The target is a YciI family protein from Mucilaginibacter.

Target sequence: MQYIVTGYDFTDEGAVQRRLNVRPHHLDFARATKAAGNLISAAAILNEEGNAVGSVMFLQFETEEELNAWKSAEPYVTQGVWETVDVKPARVADL

Starting nanobody, numbered sequentially: EVQLVESGGGLVQAGGSLRLSCVASGINLGIYAVAWYRQPPGNERDWVATIIKGLLLYADSVKGRFTVSRDNAKNTLYLQMNSLEPEDTATYYCWDWRALIWGQGTLVTVSS

In silico complex, binder last:
């Protein structure tokens, strides 16, 4: 089953620096997820100034329970970068 | 204070088996995401396997040969390595995704 996971950053005064501090760990987690075959694609969501304010990740897992386990360990979740996380089931086009 | 201590490394012949242990203190491995990484001599550290609750993830190069497991009573993560190849030679590290800490590593040498 494939999923679109969208994380929306906190907007407090420390949010930008917090994303920057956690980003190396987020990228390592994403690299491991990709090496396992569970990450299809990912992108930062930018505002008008070109600064990241969220993330979108295209993921695949056998079950939603596996996705929820993965999400619970995501560094942007555990270290308070993403304020909210939206999950939608998806069918990623094979292009 | 959170600490991860790896052990069980050594010299083994190709085709052999070895079990690594990672003992945690100051953290409960049962509720955190924990991973094995390895660093071959002269190379970057590569991801090997992760356990998150009931989710088990493996790098393609070790699927079917390596098994990660956890003993909650001993607060210990294991890596069972079977059908070892010389390319598996590396220092193996335990990593915790919440505490963001490494163990000190344990050396595995696989001879042909």
């Amino acid at each position: 089953m494939q999923y679109i996971v969208t994380g929306y950053d906190f907007t407090d005064e420390g949010a930008v620096q917090r994303r920057l501090n956690v980003r190396p760990h987020h990228l390592d987690f994403a690299r491991a997820t990709k090496a396992a075959g569970n990450l299809i694609s990912a992108a930062a969501i930018l505002n008008e100034e070109g600064n990241a304010v969220g993330s979108v990740m295209f993921l695949q897992f056998e079950t939603e329970e596996e996705l929820n386990a993965w999400k619970s360990a995501e560094p942007y979740v555990t270290q308070g970068v993403w304020e909210t996380v939206d999950v939608k089931p998806a069918r990623v086009a094979d292009l | 204070e959170v600490q991860l201590v790896e052990s069980g490394g050594g010299l083994v012949q190709a085709g052999g088996s070895l079990r690594l242990s990672c003992v945690a203190s100051g953290i409960n491995l049962g509720i955190y995401a924990v991973a094995w990484y390895r660093q071959p001599p002269g190379n970057e550290r590569d991801w090997v396997a992760t356990i998150i609750k009931g989710l088990l993830l493996y790098a393609d190069s070790v699927k079917g040969r390596f098994t990660v497991s956890r003993d909650n009573a001993k607060n210990t993560l294991y890596l069972q390595m079977n059908s070892l190849e010389p390319e598996d030679t590396a220092t193996y590290y335990c990593w915790d995704w919440r505490a963001l800490i490494w163990g000190q590593g344990t050396l595995v040498t696989v001879s042909s």

All structures and outcomes here are computed, not measured.

## Mutant 1

The binder's Ile52, in CDR2, rests against the target's Phe29, Ala69 and Ala73. What is the verdict on Ile52Lys?

Result: Unfavourable, with far weaker predicted binding. No reliable pose emerges, but a charge probably suits this nonpolar patch poorly.

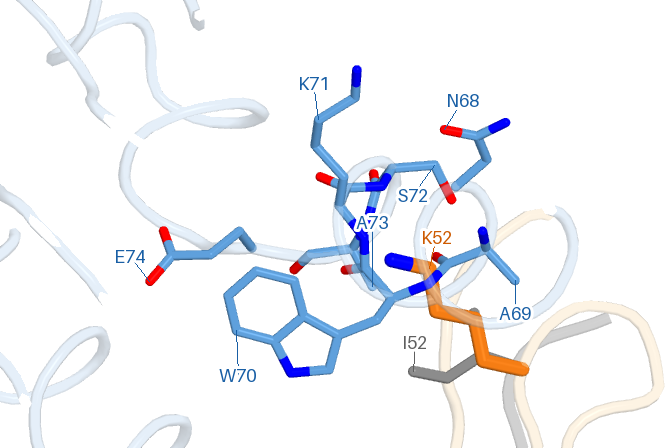
Ile52Lys overlaid on the parent pose near target Ala69 and Ala73, with the old side chain gray, the new one orange and target residues blue. Throughout, dashed lines are the polar contacts of just the one model drawn; the discussion ignores those that don't recur across predictions.

## Mutant 2

Besides Ile52, the binder uses Leu57 and Leu100, which touch target Ala36 and His25 respectively. What happens with Ile52Val + Leu57Tyr + Leu100Phe?

Result: Predicted binding decreases sharply. The complex cannot be modelled with confidence, and no single change can be blamed.

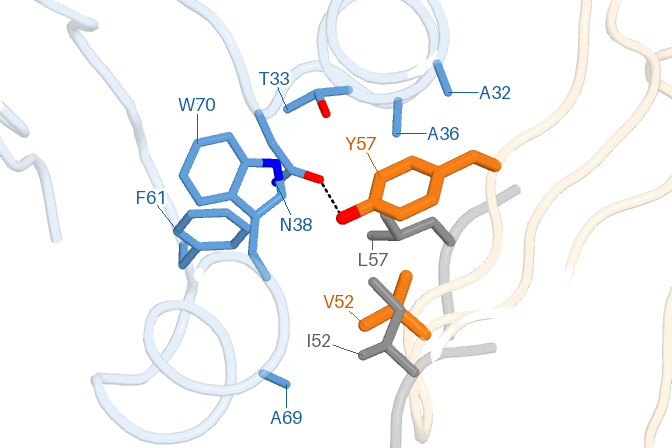
Ile52Val + Leu57Tyr near target Ala36, Ala69 and Trp70.

## Mutant 3

Binder Leu55 contacts target Glu66 and Trp70, Tyr58 grazes target Ala35 and Ala36, and Leu100 meets target His25. Where does Leu55Tyr + Tyr58His + Leu100Ile land relative to the parent sequence?

Result: Far below it in predicted binding, with no dependable pose. Tyrosine may crowd position 55, though its effect is not isolated.

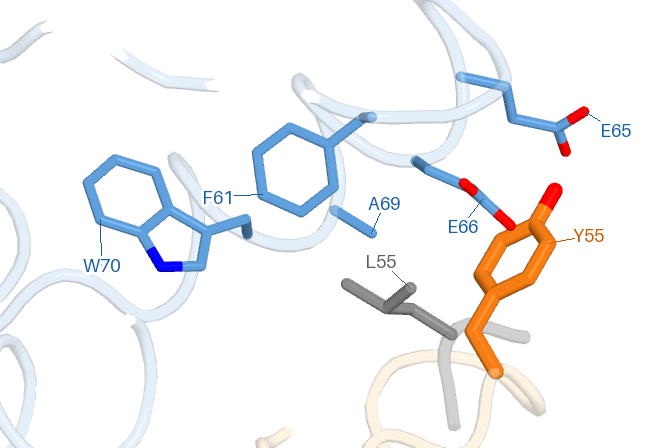
Leu55Tyr overlaid on the parent pose near target Phe61, Glu66 and Trp70.

## Mutant 4

In CDR1, Ala33 only just reaches target Ala73. Would binding suffer with Ala33Val?

Result: Yes, predicted binding suffers greatly. Valine sits more closely against target Ala73, so the contacts do not explain the loss; perhaps there is too little room for a branched side chain.

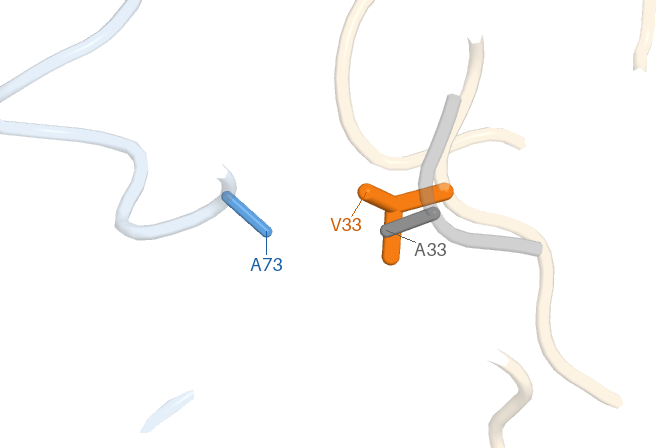
Ala33Val beside target Ala73.

## Mutant 5

In CDR3, Arg98 hydrogen-bonds through its backbone to target Gln79. In which direction does Arg98Leu shift affinity?

Result: Upward; predicted affinity rises. Leucine keeps the backbone bond and adds contact with target Thr78, whose methyl group plausibly suits a nonpolar neighbour. This mutant becomes the parent sequence.

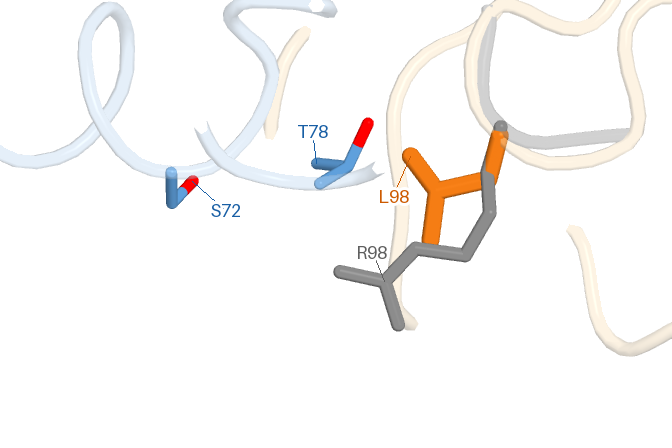
Arg98Leu near target Ser72 and Thr78.

## Mutant 6

Binder Leu100, also in CDR3, now lies against target His25 and Gln79. What is the verdict on Leu100Phe?

Result: Favourable: predicted binding improves. Phenylalanine keeps both contacts and reaches target Pro75, although binder Leu98 loses its backbone hydrogen bond. A broad aromatic face probably fits well against the histidine and proline rings. The change is carried forward, and suggests that mutant 2 suffered from its other changes, though its parent differed.

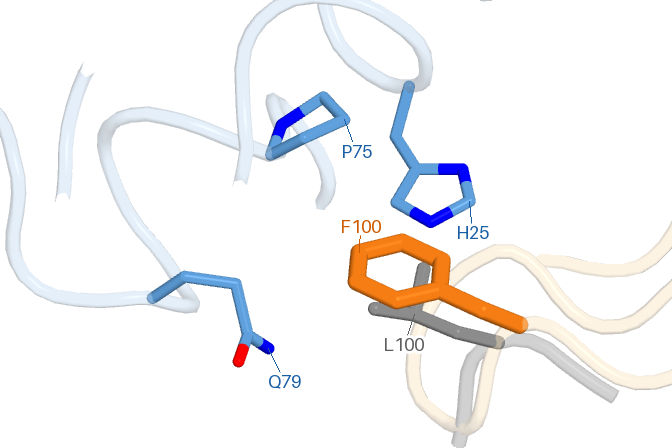
Leu100Phe with target His25, Pro75 and Gln79.

## Mutant 7

Binder Trp97 contacts target Asp28 and Phe29, while Ile52 shares target Phe29 and Phe100 covers the patch around target Pro75. What happens with Ile52Leu + Trp97Pro + Phe100Tyr?

Result: Predicted binding decreases steeply, and no trustworthy pose remains. Proline removes a large aromatic surface and may distort CDR3, but the other changes could also contribute.

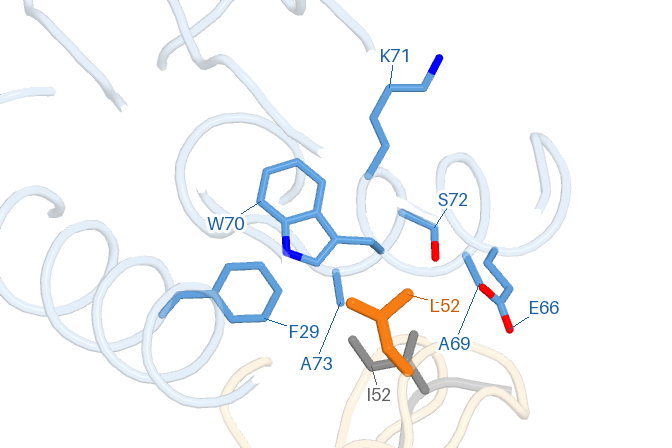
Ile52Leu overlaid on the parent pose near target Phe29, Ala69 and Ala73.

## Mutant 8

Trp95 in CDR3 leans on target His25. Where does Trp95Thr land relative to the parent sequence?

Result: Below it in predicted binding. Threonine makes no lasting target contact, probably being too short to reach the histidine. Binder Leu98 regains its backbone bond to target Gln79, which does not make up the difference.

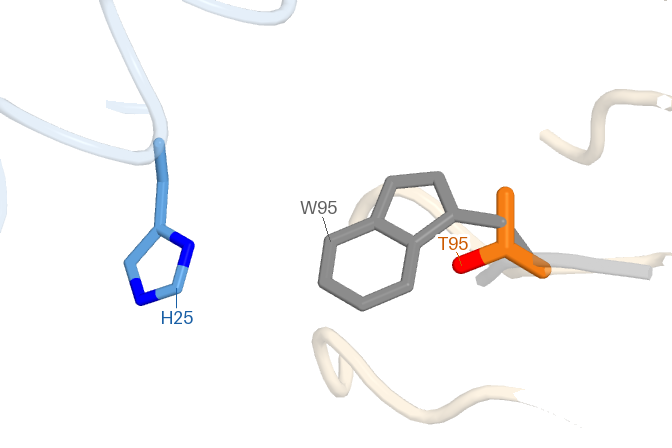
Trp95Thr beside target His25.

## Mutant 9

Val34 in CDR1 and Gly54 in CDR2 have no consistent target contact, while Leu57 touches target Ala36. Would binding suffer with Val34Leu + Gly54Val + Leu57Met?

Result: No, predicted binding improves. Val54 now meets target Glu65 and Glu66, Met57 keeps target Ala36, and Leu34 still lacks a partner. In CDR3, Trp97 gains target Ala32 and Leu98 gains target Ala73. The wider contact surface may explain the gain, but no change can take sole credit. All three enter the parent sequence.

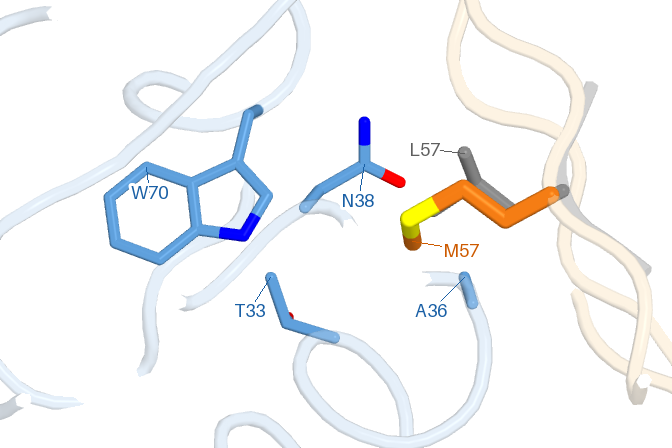
Leu57Met near target Thr33, Ala36, Asn38 and Trp70.

## Mutant 10

Binder Tyr58 only brushes target Ala35 and Ala36. In which direction does Tyr58Arg shift affinity?

Result: Neither; predicted affinity is about unchanged. Arginine is just as peripheral, which probably explains the tolerance. Binder Met57 gains target Thr33 and Trp70, while Trp97 loses target Ala32. The parent sequence stays.

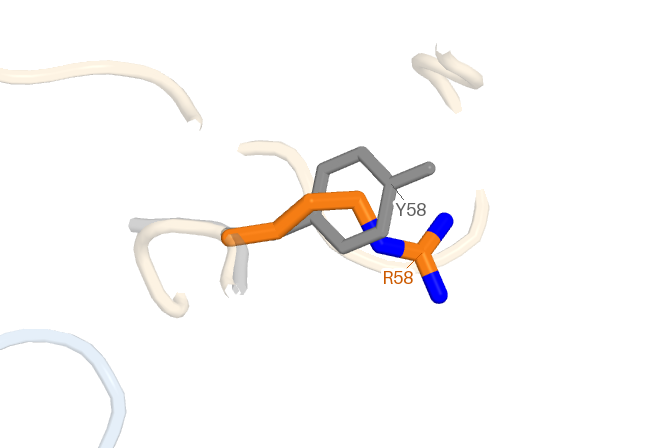
Tyr58Arg, with no target residue close enough to be drawn.

## Mutant 11

Binder Lys53 rests on target Ala69, Ala33 skims target Ala73, and Tyr58 skims target Ala35 and Ala36. What is the verdict on Ala33Trp + Lys53Ile + Tyr58Lys?

Result: Unfavourable, with much weaker predicted binding. Trp33 presses against target Ser72 and Ala73 and hydrogen-bonds to the serine, while Ile53 and Lys58 keep the old contacts. Binder Met57 gains target Thr33, but CDR3 loses target Ala32 and Ala73. Bulk at position 33 may displace the binder, an inference consistent with Ala33Val but not isolated here.

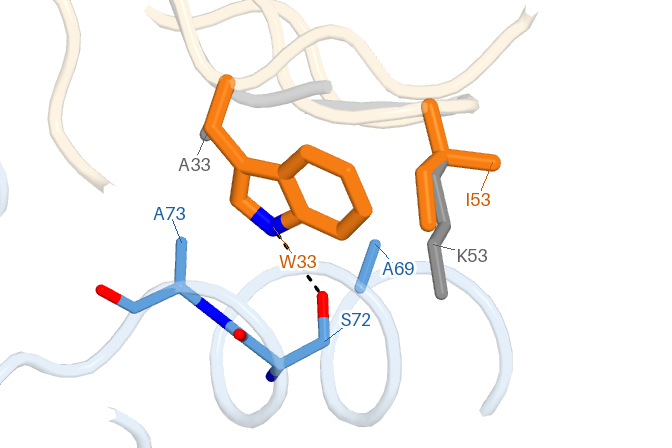
Ala33Trp + Lys53Ile with target Ala69, Ser72 and Ala73.

## Mutant 12

Binder Lys53, in CDR2, lies against target Ala69. What happens with Lys53Ser?

Result: Predicted binding stays roughly put. Serine hardly reaches the alanine, suggesting that this contact contributes little. The parent sequence keeps lysine.

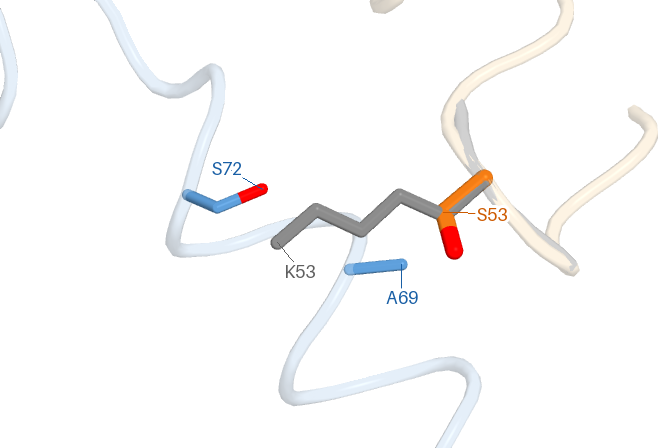
Lys53Ser near target Ala69 and Ser72.

## Mutant 13

Binder Val54 touches target Glu65 and Glu66; Trp97 covers target Asp28, Phe29 and Ala32; and Phe100 covers target His25, Pro75 and Gln79. Where does Val54Ile + Trp97Ser + Phe100Ser land relative to the parent sequence?

Result: Far below it in predicted binding. Ile54 keeps both glutamates, but Ser97 has no stable contact and Ser100 only grazes target His25. Binder Leu98 also loses target Ala73 and Thr78, while Lys53 gains a hydrogen bond to target Ser72. Removing two aromatic rings is the likeliest cause, though neither removal is tested alone.

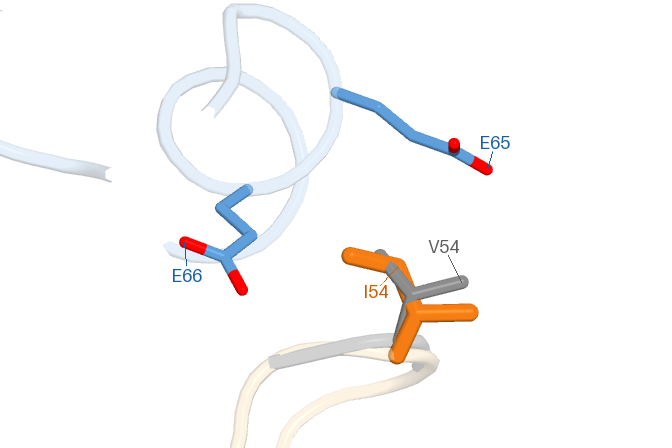
Val54Ile beside target Glu65 and Glu66.

## Mutant 14

Binder Leu55 nestles among target Phe61, Glu66 and Trp70. Would binding suffer with Leu55Gln?

Result: Yes, predicted binding suffers severely. Glutamine keeps target Glu66 and hydrogen-bonds to the backbone of target Trp70, but gives up packing against both aromatic residues. Binder Val54 and Leu98 lose target Glu66 and Ala73 respectively. A hydrogen bond apparently cannot replace the hydrophobic fit here.

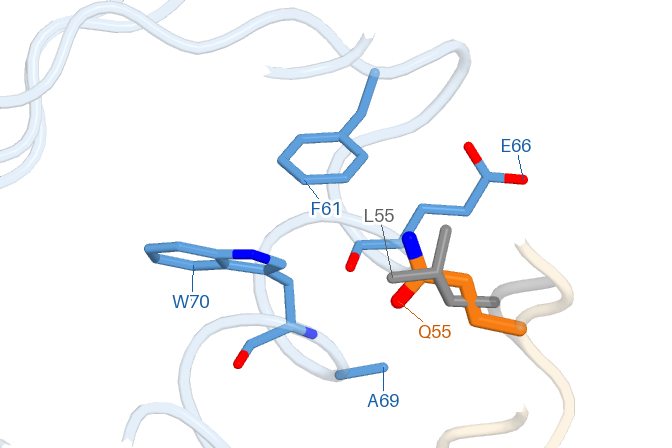
Leu55Gln among target Phe61, Glu66, Ala69 and Trp70.

## Mutant 15

Ile31 in CDR1 makes no persistent target contact. In which direction does Ile31Ala shift affinity?

Result: Neither; predicted affinity is essentially unchanged. Alanine does not engage the target either, so trimming the side chain probably costs little. The change is not kept.

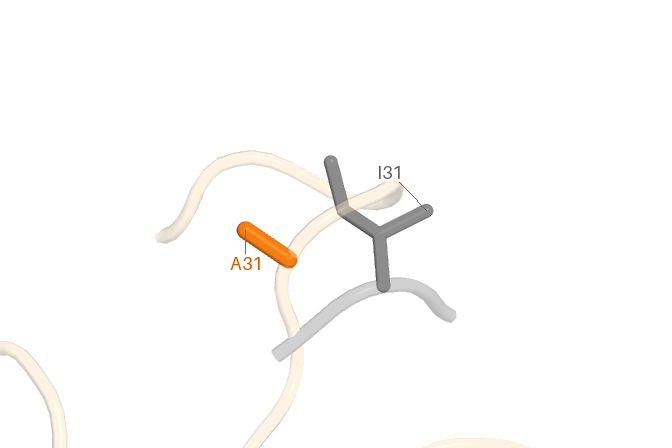
Ile31Ala, with no target residue near enough to be drawn.

## Mutant 16

Binder Val54 sits against target Glu65 and Glu66. What is the verdict on Val54Arg?

Result: Neutral, with predicted binding about the same. Arginine forms a salt bridge with target Glu65, and binder Met57 gains target Thr33. The charge pair may merely offset the loss of valine's packing. The parent sequence keeps valine.

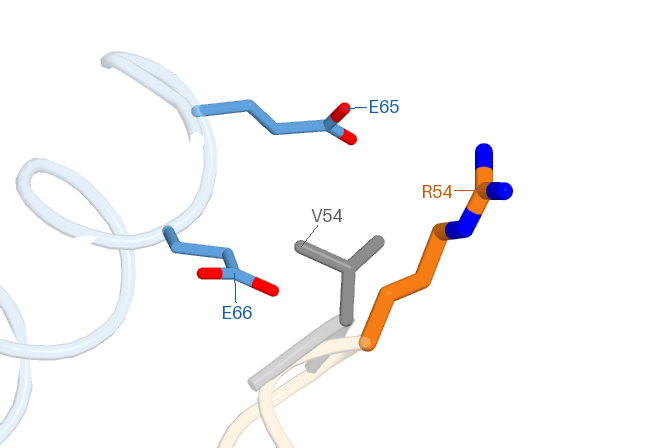
Val54Arg beside target Glu65 and Glu66.

## What the predictions favour

The best design is mutant 9, which carries Val34Leu + Gly54Val + Leu57Met + Arg98Leu + Leu100Phe. Its interface is modelled with confidence, and it is predicted to bind far better than the start.

Final sequence: EVQLVESGGGLVQAGGSLRLSCVASGINLGIYALAWYRQPPGNERDWVATIIKVLLMYADSVKGRFTVSRDNAKNTLYLQMNSLEPEDTATYYCWDWLAFIWGQGTLVTVSS

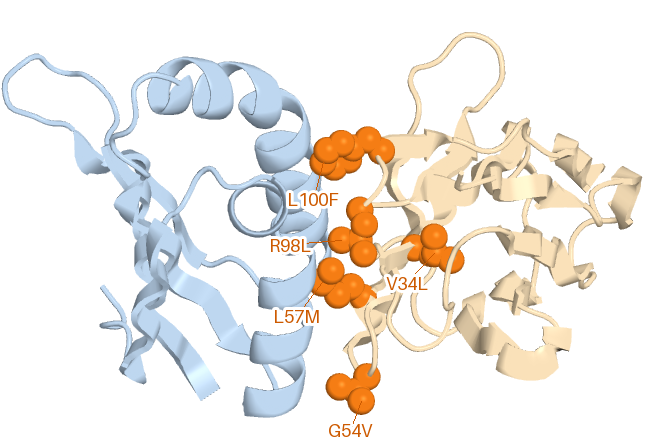
The final complex, with the target pale blue, the binder pale orange and side chains that differ from the start as orange spheres.

The predictions favour nonpolar side chains from CDR2 and CDR3 lying against the target's helices. In CDR2, that means Ile52 on target Phe29, Ala69 and Ala73, and Leu55 on target Phe61 and Trp70. In CDR3, single changes support Trp95 at target His25, Leu98 at target Thr78 and Phe100 at target Pro75. Support for binder Leu34, Val54, Met57 and Trp97 comes only from combined changes. The framework adds untested contacts, with Trp47 on target Ala32, Ala35 and Ala36, and Lys63 hydrogen-bonded to the backbone of target Ala36.

Binder positions 31, 53, 54 and 58 each tolerate the single change tried there. The predictions argue against enlarging Ala33, putting a charge at 52 or a polar group at 55, and shrinking the CDR3 aromatics, even where a new hydrogen bond appears in exchange.